# Designing a minibinder against a lipocalin-like protein

The starting design is a helical minibinder of 63 residues, and its target is a lipocalin-like domain-containing protein from Alphaproteobacteria.

Target: MRLAHRRICRRRVIRWPQWPNRKPRRKKMPDVAGTWRYITCTAHDGKGNKLPDPYSPLTEGRLYLSADGRMMSVLCDHAQDFAPGQARFYSSYCGRYSSDGGTLITKVYAASDPSRVGGEQVRGVRFEGERMVLSPPPAKMGDVMQHREIYWERLSSI

Starting design: MSKKQNYLIKIAFSAEAKRLKAMGLSGTKEGKKYVKLVKEGKFDEKTRKEMNRLRQKILEKLF

Folding the sequences together gives this model.
Amino acid sequence: MRLAHRRICRRRVIRWPQWPNRKPRRKKMPDVAGTWRYITCTAHDGKGNKLPDPYSPLTEGRLYLSADGRMMSVLCDHAQDFAPGQARFYSSYCGRYSSDGGTLITKVYAASDPSRVGGEQVRGVRFEGERMVLSPPPAKMGDVMQHREIYWERLSSI
Amino acid sequence: MSKKQNYLIKIAFSAEAKRLKAMGLSGTKEGKKYVKLVKEGKFDEKTRKEMNRLRQKILEKLF
């Protein structure tokens, strides 16, 4: 998990670039805005060992991150062979987001789990080629520290 | 409910308990209760609804 001690993060002052009078050279991060399709979610314990993926391989999901800072997500198990009385996993929430390119922060207004409403969620952001990888904060679940990476593929820039 | 349905129910919920254990999630409050209900082995409608709720709660926290 990435540490979120960003309050002291300082960008190095860059001298004027070469002619013509351009901004200092900087690394452009891909825009998080868009419509994203869930690929997979991986998990590791606090010691770096692989854990089973939290969600089934038939899991489907969407993440919408609008250019004006609104978001909505859904994750659902699309398996067809549930036993009688076995419920499929389903989760959704929506709200507002902001991002500095390395962190995605979401304020939740509505959710399938009411305990999320009014909360704030922080995810680390990195890109693996075209894939956006979102890392929730590590969570202690019983005696195990859960480190997760959620992989998303872009369906559209809007 | 048929004997085959009861068997399928037992297998499915027991398999999920094994998954939760393998993921290190059986130590949570919800996970401990889920595993306990599987060990008790009733799987009536009320118990299945509770197990569904517990699993849903656990997986929500991970997303």

The binder sits on the target mainly through its first and third helices and its C-terminal tail. Helix 1 lies against the target's loops at Pro52 to Pro54 and Pro84 to Gln86, and the binder loop that follows covers the target's Met141. Along helix 3, Arg48, Asn52 and Gln56 hydrogen-bond to the target backbone between Pro84 and Tyr90. The binder's last residue, Phe63, nestles among the target's strands.

All structures and outcomes here come from a structural model, so they are plausible predictions that no experiment has checked. Each mutant is built on, and compared with, the incumbent, meaning the best design so far.

## I9L and G24P

With I9L and G24P together, computed binding goes down sharply. In helix 1, Leu9 only grazes the target's Pro84, where Ile9 packs against it. In the loop, Pro24 gains packing on the target's Met141 and Val144, but its binder neighbours Met23 and Leu25 lose hold of the target's Gln146. The binder's Glu16 also comes close to the like-charged target Asp77. Proline may distort the loop, though neither change is tested alone.

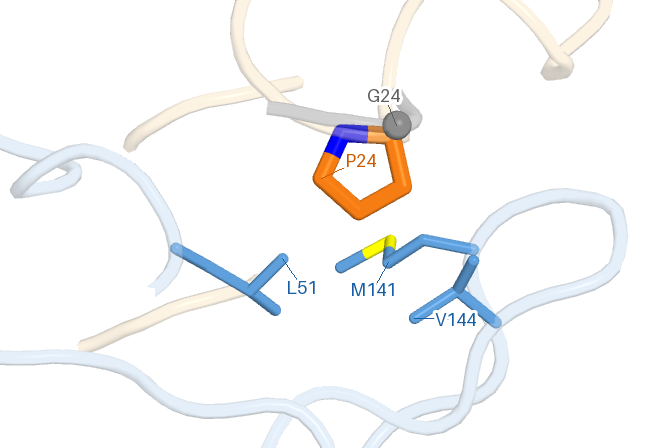
G24P beside the target's Leu51, Met141 and Val144, with the old side chain in gray, the new one in orange and target residues in blue. The close-ups each come from a single predicted structure, whose polar contacts are dashed; only those that persist from model to model count as bonds in the text.

## R19H

R19H comes out ahead in the prediction and becomes the incumbent. Like the arginine, His19 in helix 1 hydrogen-bonds to the backbone of the target's Asp53, and it adds packing on Pro54. A compact ring lying against proline plausibly suits this loop better than a long, flexible chain. The gain comes even though the binder's tail loses some packing on the target's Met141 and Ile150.

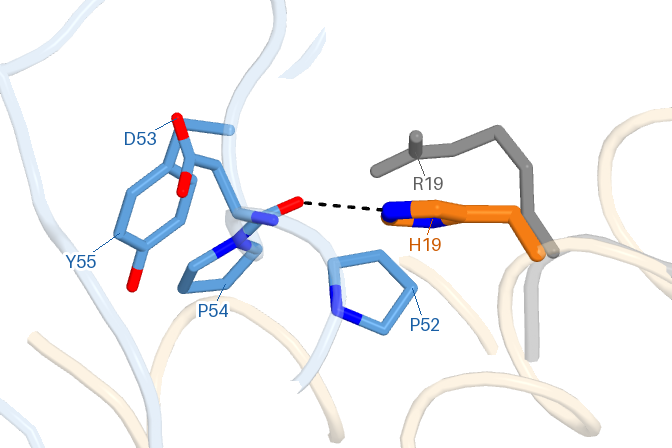
R19H with target residues Pro52 to Tyr55.

## F63P

F63P sends computed binding far down, and the model cannot place the mutant with confidence. Phe63 packs against the target's Ser73, Leu75, Tyr93 and Trp152, while its backbone hydrogen-bonds to Tyr55 and Arg123. Proline is probably too small to fill this largely hydrophobic pocket, and it also constrains the backbone.

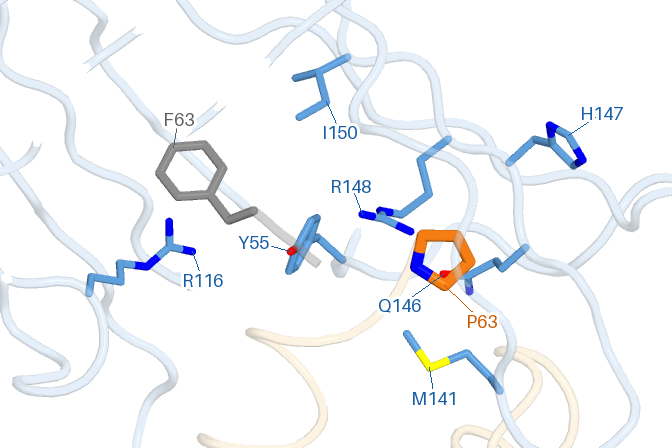
F63P laid onto the earlier design's pose, near target residues including Tyr55, Arg116, Arg148 and Ile150.

## I11K and G27N

The pair I11K and G27N leaves computed binding about level, so the incumbent stays. Position 11 in helix 1 has no lasting contact with the target as either residue. In the loop, Gly27 brushes the target's Gly142, and Asn27 does little more against Gly142 and Asp143. Both sites appear peripheral.

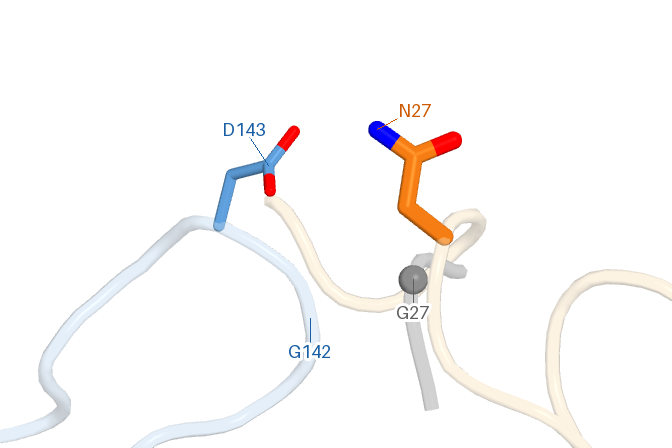
G27N next to the target's Gly142 and Asp143.

## R48M

The R48M mutant comes out far behind in the prediction, with no reliable pose. Arg48 in helix 3 donates a hydrogen bond to the backbone of the target's Pro84. Methionine is also long, but its side chain has no donor, which suggests that the polar tip is what matters here.

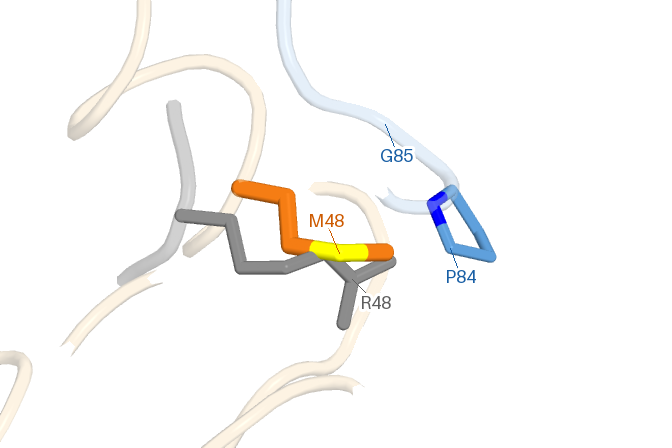
R48M beside the target's Pro84 and Gly85.

## I9H and Q56Y

Combining I9H with Q56Y brings computed binding steeply down and leaves the placement uncertain. Ile9 offers a nonpolar surface to the target's Pro84, while Gln56 in helix 3 packs on the target's Phe89 and hydrogen-bonds to the backbone of Tyr90. Histidine is more polar than isoleucine, and tyrosine is unlikely to reproduce the amide's bond. Either change could be responsible.

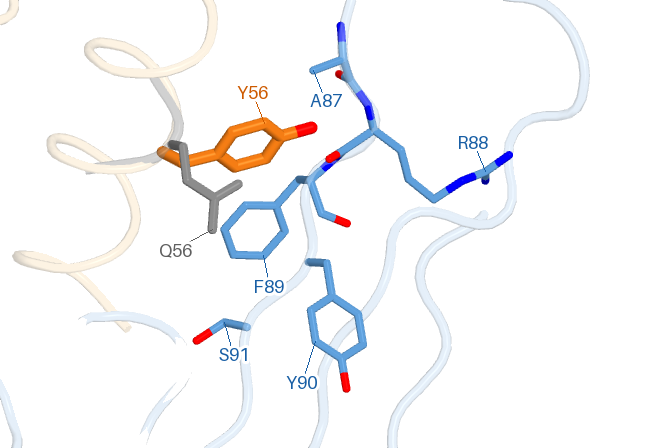
Q56Y laid onto the earlier design's pose, along target residues Ala87 to Ser91.

## M23Q

Computed binding goes down with M23Q. Gln23 in helix 1 still packs on the target's Pro52 and Pro54, but a polar amide is probably a poorer partner for these rings than methionine. Elsewhere, the binder's His19 comes off Pro54, and its Arg48 loses the hydrogen bond to the target's Pro84.

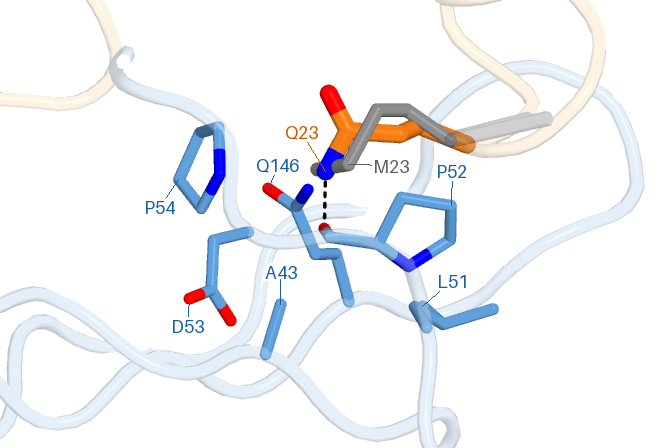
M23Q among target residues including Pro52, Pro54 and Gln146.

## A22M and R55F

A22M with R55F falls well behind in the prediction, and no trustworthy pose emerges. Ala22 in helix 1 packs on the target's Pro52, whereas Arg55 in helix 3 only skims the target's Ala87 and Phe89. Methionine may crowd Pro52, or the loss of arginine may unsettle helix 3; this mutant cannot separate the two.

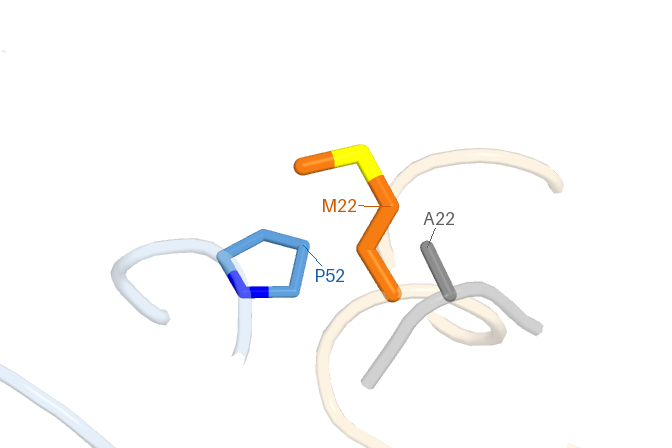
A22M laid onto the earlier design's pose, beside the target's Pro52.

## L62V

L62V comes out behind in the prediction. In the tail, Leu62 packs on the target's Arg148 and hydrogen-bonds to it through the binder's backbone. Val62 keeps the packing, lacks the bond and also touches the target's Pro54 and Tyr55, while the binder's Glu60 regains a salt bridge to the target's Arg116. These contacts do not clearly explain the decline, though a short, beta-branched side chain may seat the tail less well.

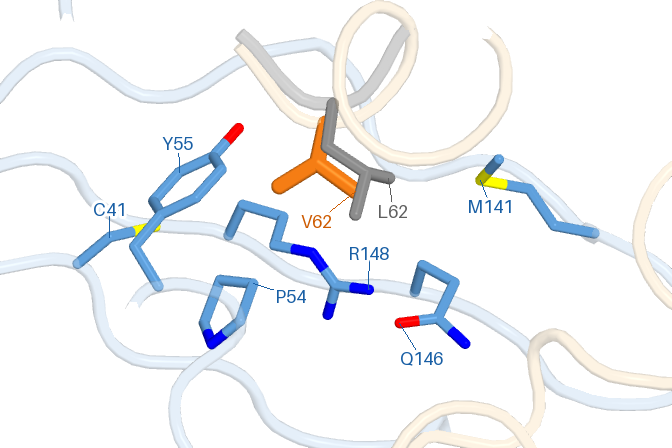
L62V with target residues including Pro54, Tyr55 and Arg148.

## A22Y

With A22Y, computed binding goes down a long way. Tyr22 still packs on the target's Pro52, yet the binder's His19 loses the target's Pro54 and its Arg48 loses the bond to Pro84. New contacts at the tail do not make up for it. A bulky residue here probably pushes the binder out of position, a reading that also fits the mutant containing A22M.

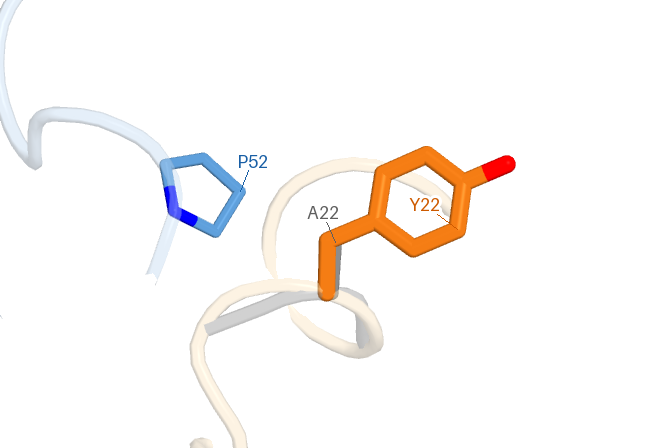
A22Y beside the target's Pro52.

## Q56N

Q56N finishes far behind in the prediction, without a dependable pose. Asparagine keeps the amide of Gln56 but is one methylene shorter. It likely cannot both reach the backbone of the target's Tyr90 and lie against Phe89.

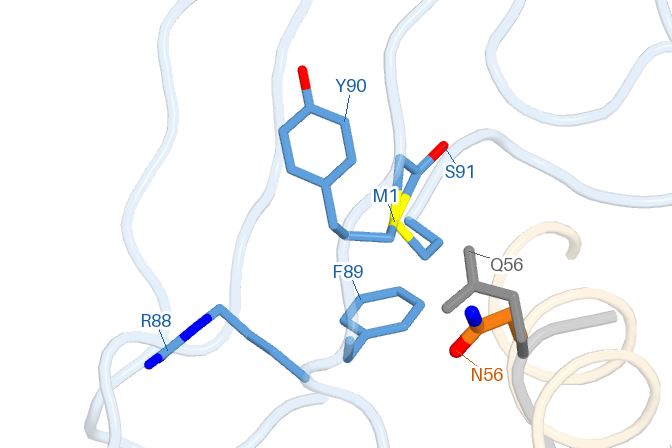
Q56N with target residues including Arg88 to Ser91.

## I9V and K61E

Computed binding is essentially unchanged by I9V and K61E, and neither is carried forward. Val9, beta-branched like isoleucine, preserves the packing on the target's Pro84. In the tail, Lys61 is only loosely near the target's Arg116 and Arg148, and Glu61 is just as loosely near Met141 and Arg148. That may be why reversing the charge appears to matter little.

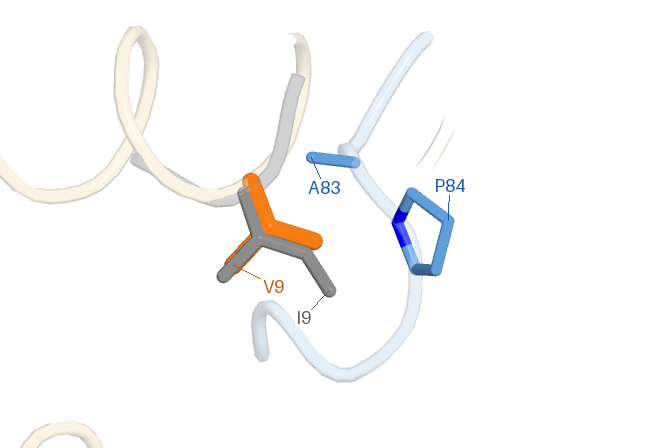
I9V beside the target's Ala83 and Pro84.

## L25F

The L25F change takes computed binding down. Leucine and phenylalanine both pack on the target's Met141 from this loop position, so the larger ring brings no new partner. Meanwhile the binder's Arg48 loses its bond to the target's Pro84. A small shift of the whole binder could be the cause, since the local contacts do not account for the loss.

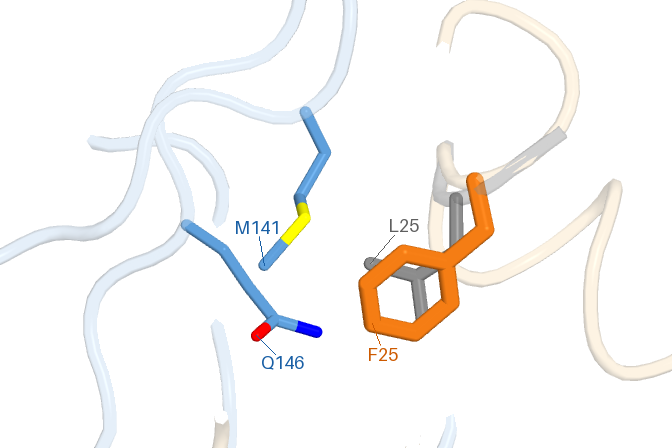
L25F near the target's Met141 and Gln146.

## Q5Y

Q5Y trails the incumbent by a wide margin in the prediction, and its position on the target is unresolved. Gln5, early in helix 1, packs on the target's Pro84. Tyrosine often stacks well on proline, but here it may be too bulky beside a loop that the binder's Ile9 and Arg48 also engage.

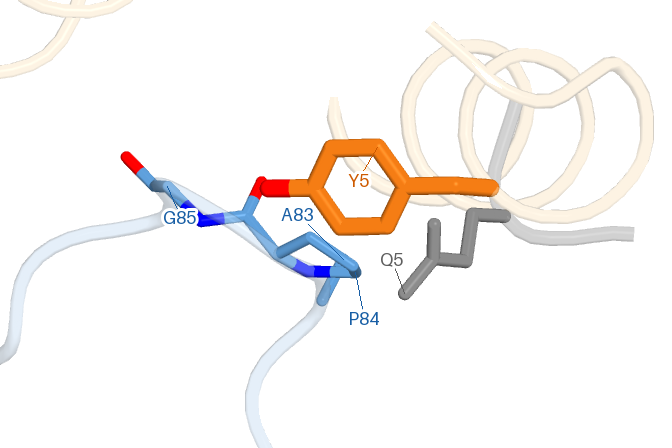
Q5Y laid onto the earlier design's pose, by the target's Ala83, Pro84 and Gly85.

## Q56D

Computed binding goes down heavily with Q56D, and the model settles on no convincing pose. Aspartate is shorter than glutamine, negatively charged and unable to donate a side-chain hydrogen bond. Together with the asparagine mutant, this suggests that the target backbone at Tyr90 needs an amide with the reach of glutamine.

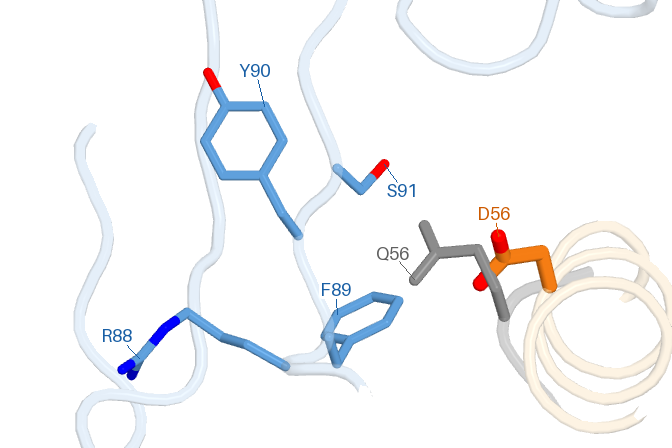
Q56D laid onto the earlier design's pose, along target residues Arg88 to Ser91.

## E60T and L62K

With E60T and L62K, computed binding goes up, and this mutant becomes the incumbent. Glu60, at the end of helix 3, holds a negative charge close to the target's Asp113. Neutral Thr60 removes that repulsion, keeps a hydrogen bond to the target's Ser91 and adds a side-chain bond to Arg116. The binder's Lys57 now forms a salt bridge with Asp113 and a hydrogen bond to the target's Ser115, while its Gln56 gains a bond to the backbone of the target's Arg88.

Lys62 packs along the target's Pro136, Met141 and Arg148. Like Val62, it lacks the backbone hydrogen bond to Arg148, so that bond appears dispensable. The binder's Leu59 and Phe63 also give up some contact with the target's Tyr55. Relief of the repulsion is a plausible source of the gain, but the credit belongs to the pair.

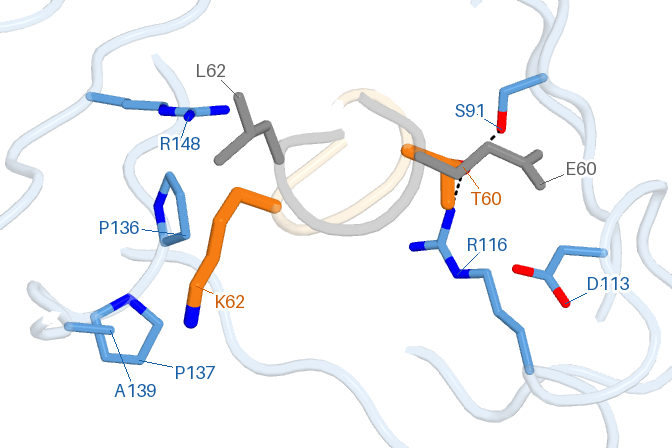
E60T and L62K with target residues including Ser91, Asp113, Arg116, Pro136 and Arg148.

## I9F and F13M

The I9F and F13M mutant lands far behind in the prediction and cannot be placed reliably. In helix 1, Ile9 packs on the target's Pro84 and Phe13 on its Gln86. The changes add bulk at the first site and remove a flat ring from the second. Either could spoil the fit to this loop, even though both residues stay hydrophobic.

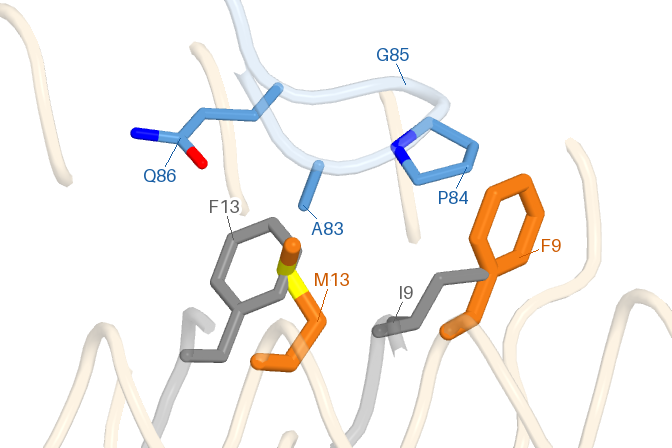
I9F and F13M alongside target residues Ala83 to Gln86.

## Q56N alongside Thr60 and Lys62

Made on the current incumbent, Q56N again drives computed binding far down. Gln56 hydrogen-bonds to the backbone of the target's Arg88 and Tyr90 and packs on Phe89, whereas Asn56 keeps no consistent contact. The binder's Thr60 and Phe63 also lose hydrogen bonds, to the target's Arg116 and Tyr93 respectively. The need for glutamine's length seems to hold in both settings.

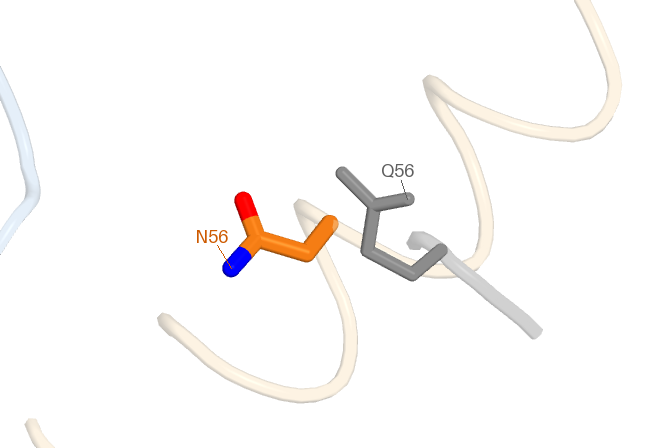
Q56N with the old binder laid onto the new pose, where no target residue is close enough to be drawn.

## The final design

The best design carries R19H, E60T and L62K. It comes out ahead of the starting design in the prediction, and its interface is modelled with confidence.

Final design: MSKKQNYLIKIAFSAEAKHLKAMGLSGTKEGKKYVKLVKEGKFDEKTRKEMNRLRQKILTKKF

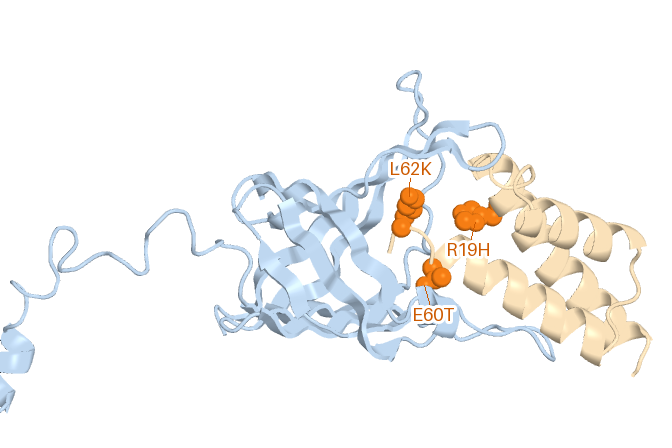
The whole final complex, with the target in pale blue, the binder in pale orange and the side chains that differ from the start as orange spheres.

## What the predictions favor for this target

The predictions favor a helix 3 with polar side chains that reach the target backbone from Pro84 to Tyr90. Arg48 and Gln56 are the clearest cases: methionine at 48 and asparagine or aspartate at 56 are very costly. Asn52 bonds to the same stretch but is never varied. At the tail, the large aromatic Phe63 fills the pocket around the target's Leu75, Tyr93 and Trp152, which proline appears unable to do.

Near the target's Asp113, the favored arrangement is a neutral hydrogen-bonding residue at binder position 60, with Lys57 supplying the opposite charge. The evidence for Thr60 is shared with Lys62, whose long side chain packs across the target's Pro136, Met141 and Arg148. Valine is a poor choice at 62.

Against the target's Pro52 and Pro54, the model prefers a compact, hydrogen-bonding histidine at 19, a small alanine at 22 and a nonpolar methionine at 23. Beside Pro84, isoleucine or valine appears to suit position 9, and leucine serves on Met141 at position 25. Positions 11, 27 and 61 look tolerant, though each is changed only as part of a pair. The predictions argue against added aromatic bulk at 5, 22 and 25, and against any change that pulls Arg48 or Gln56 off the target backbone.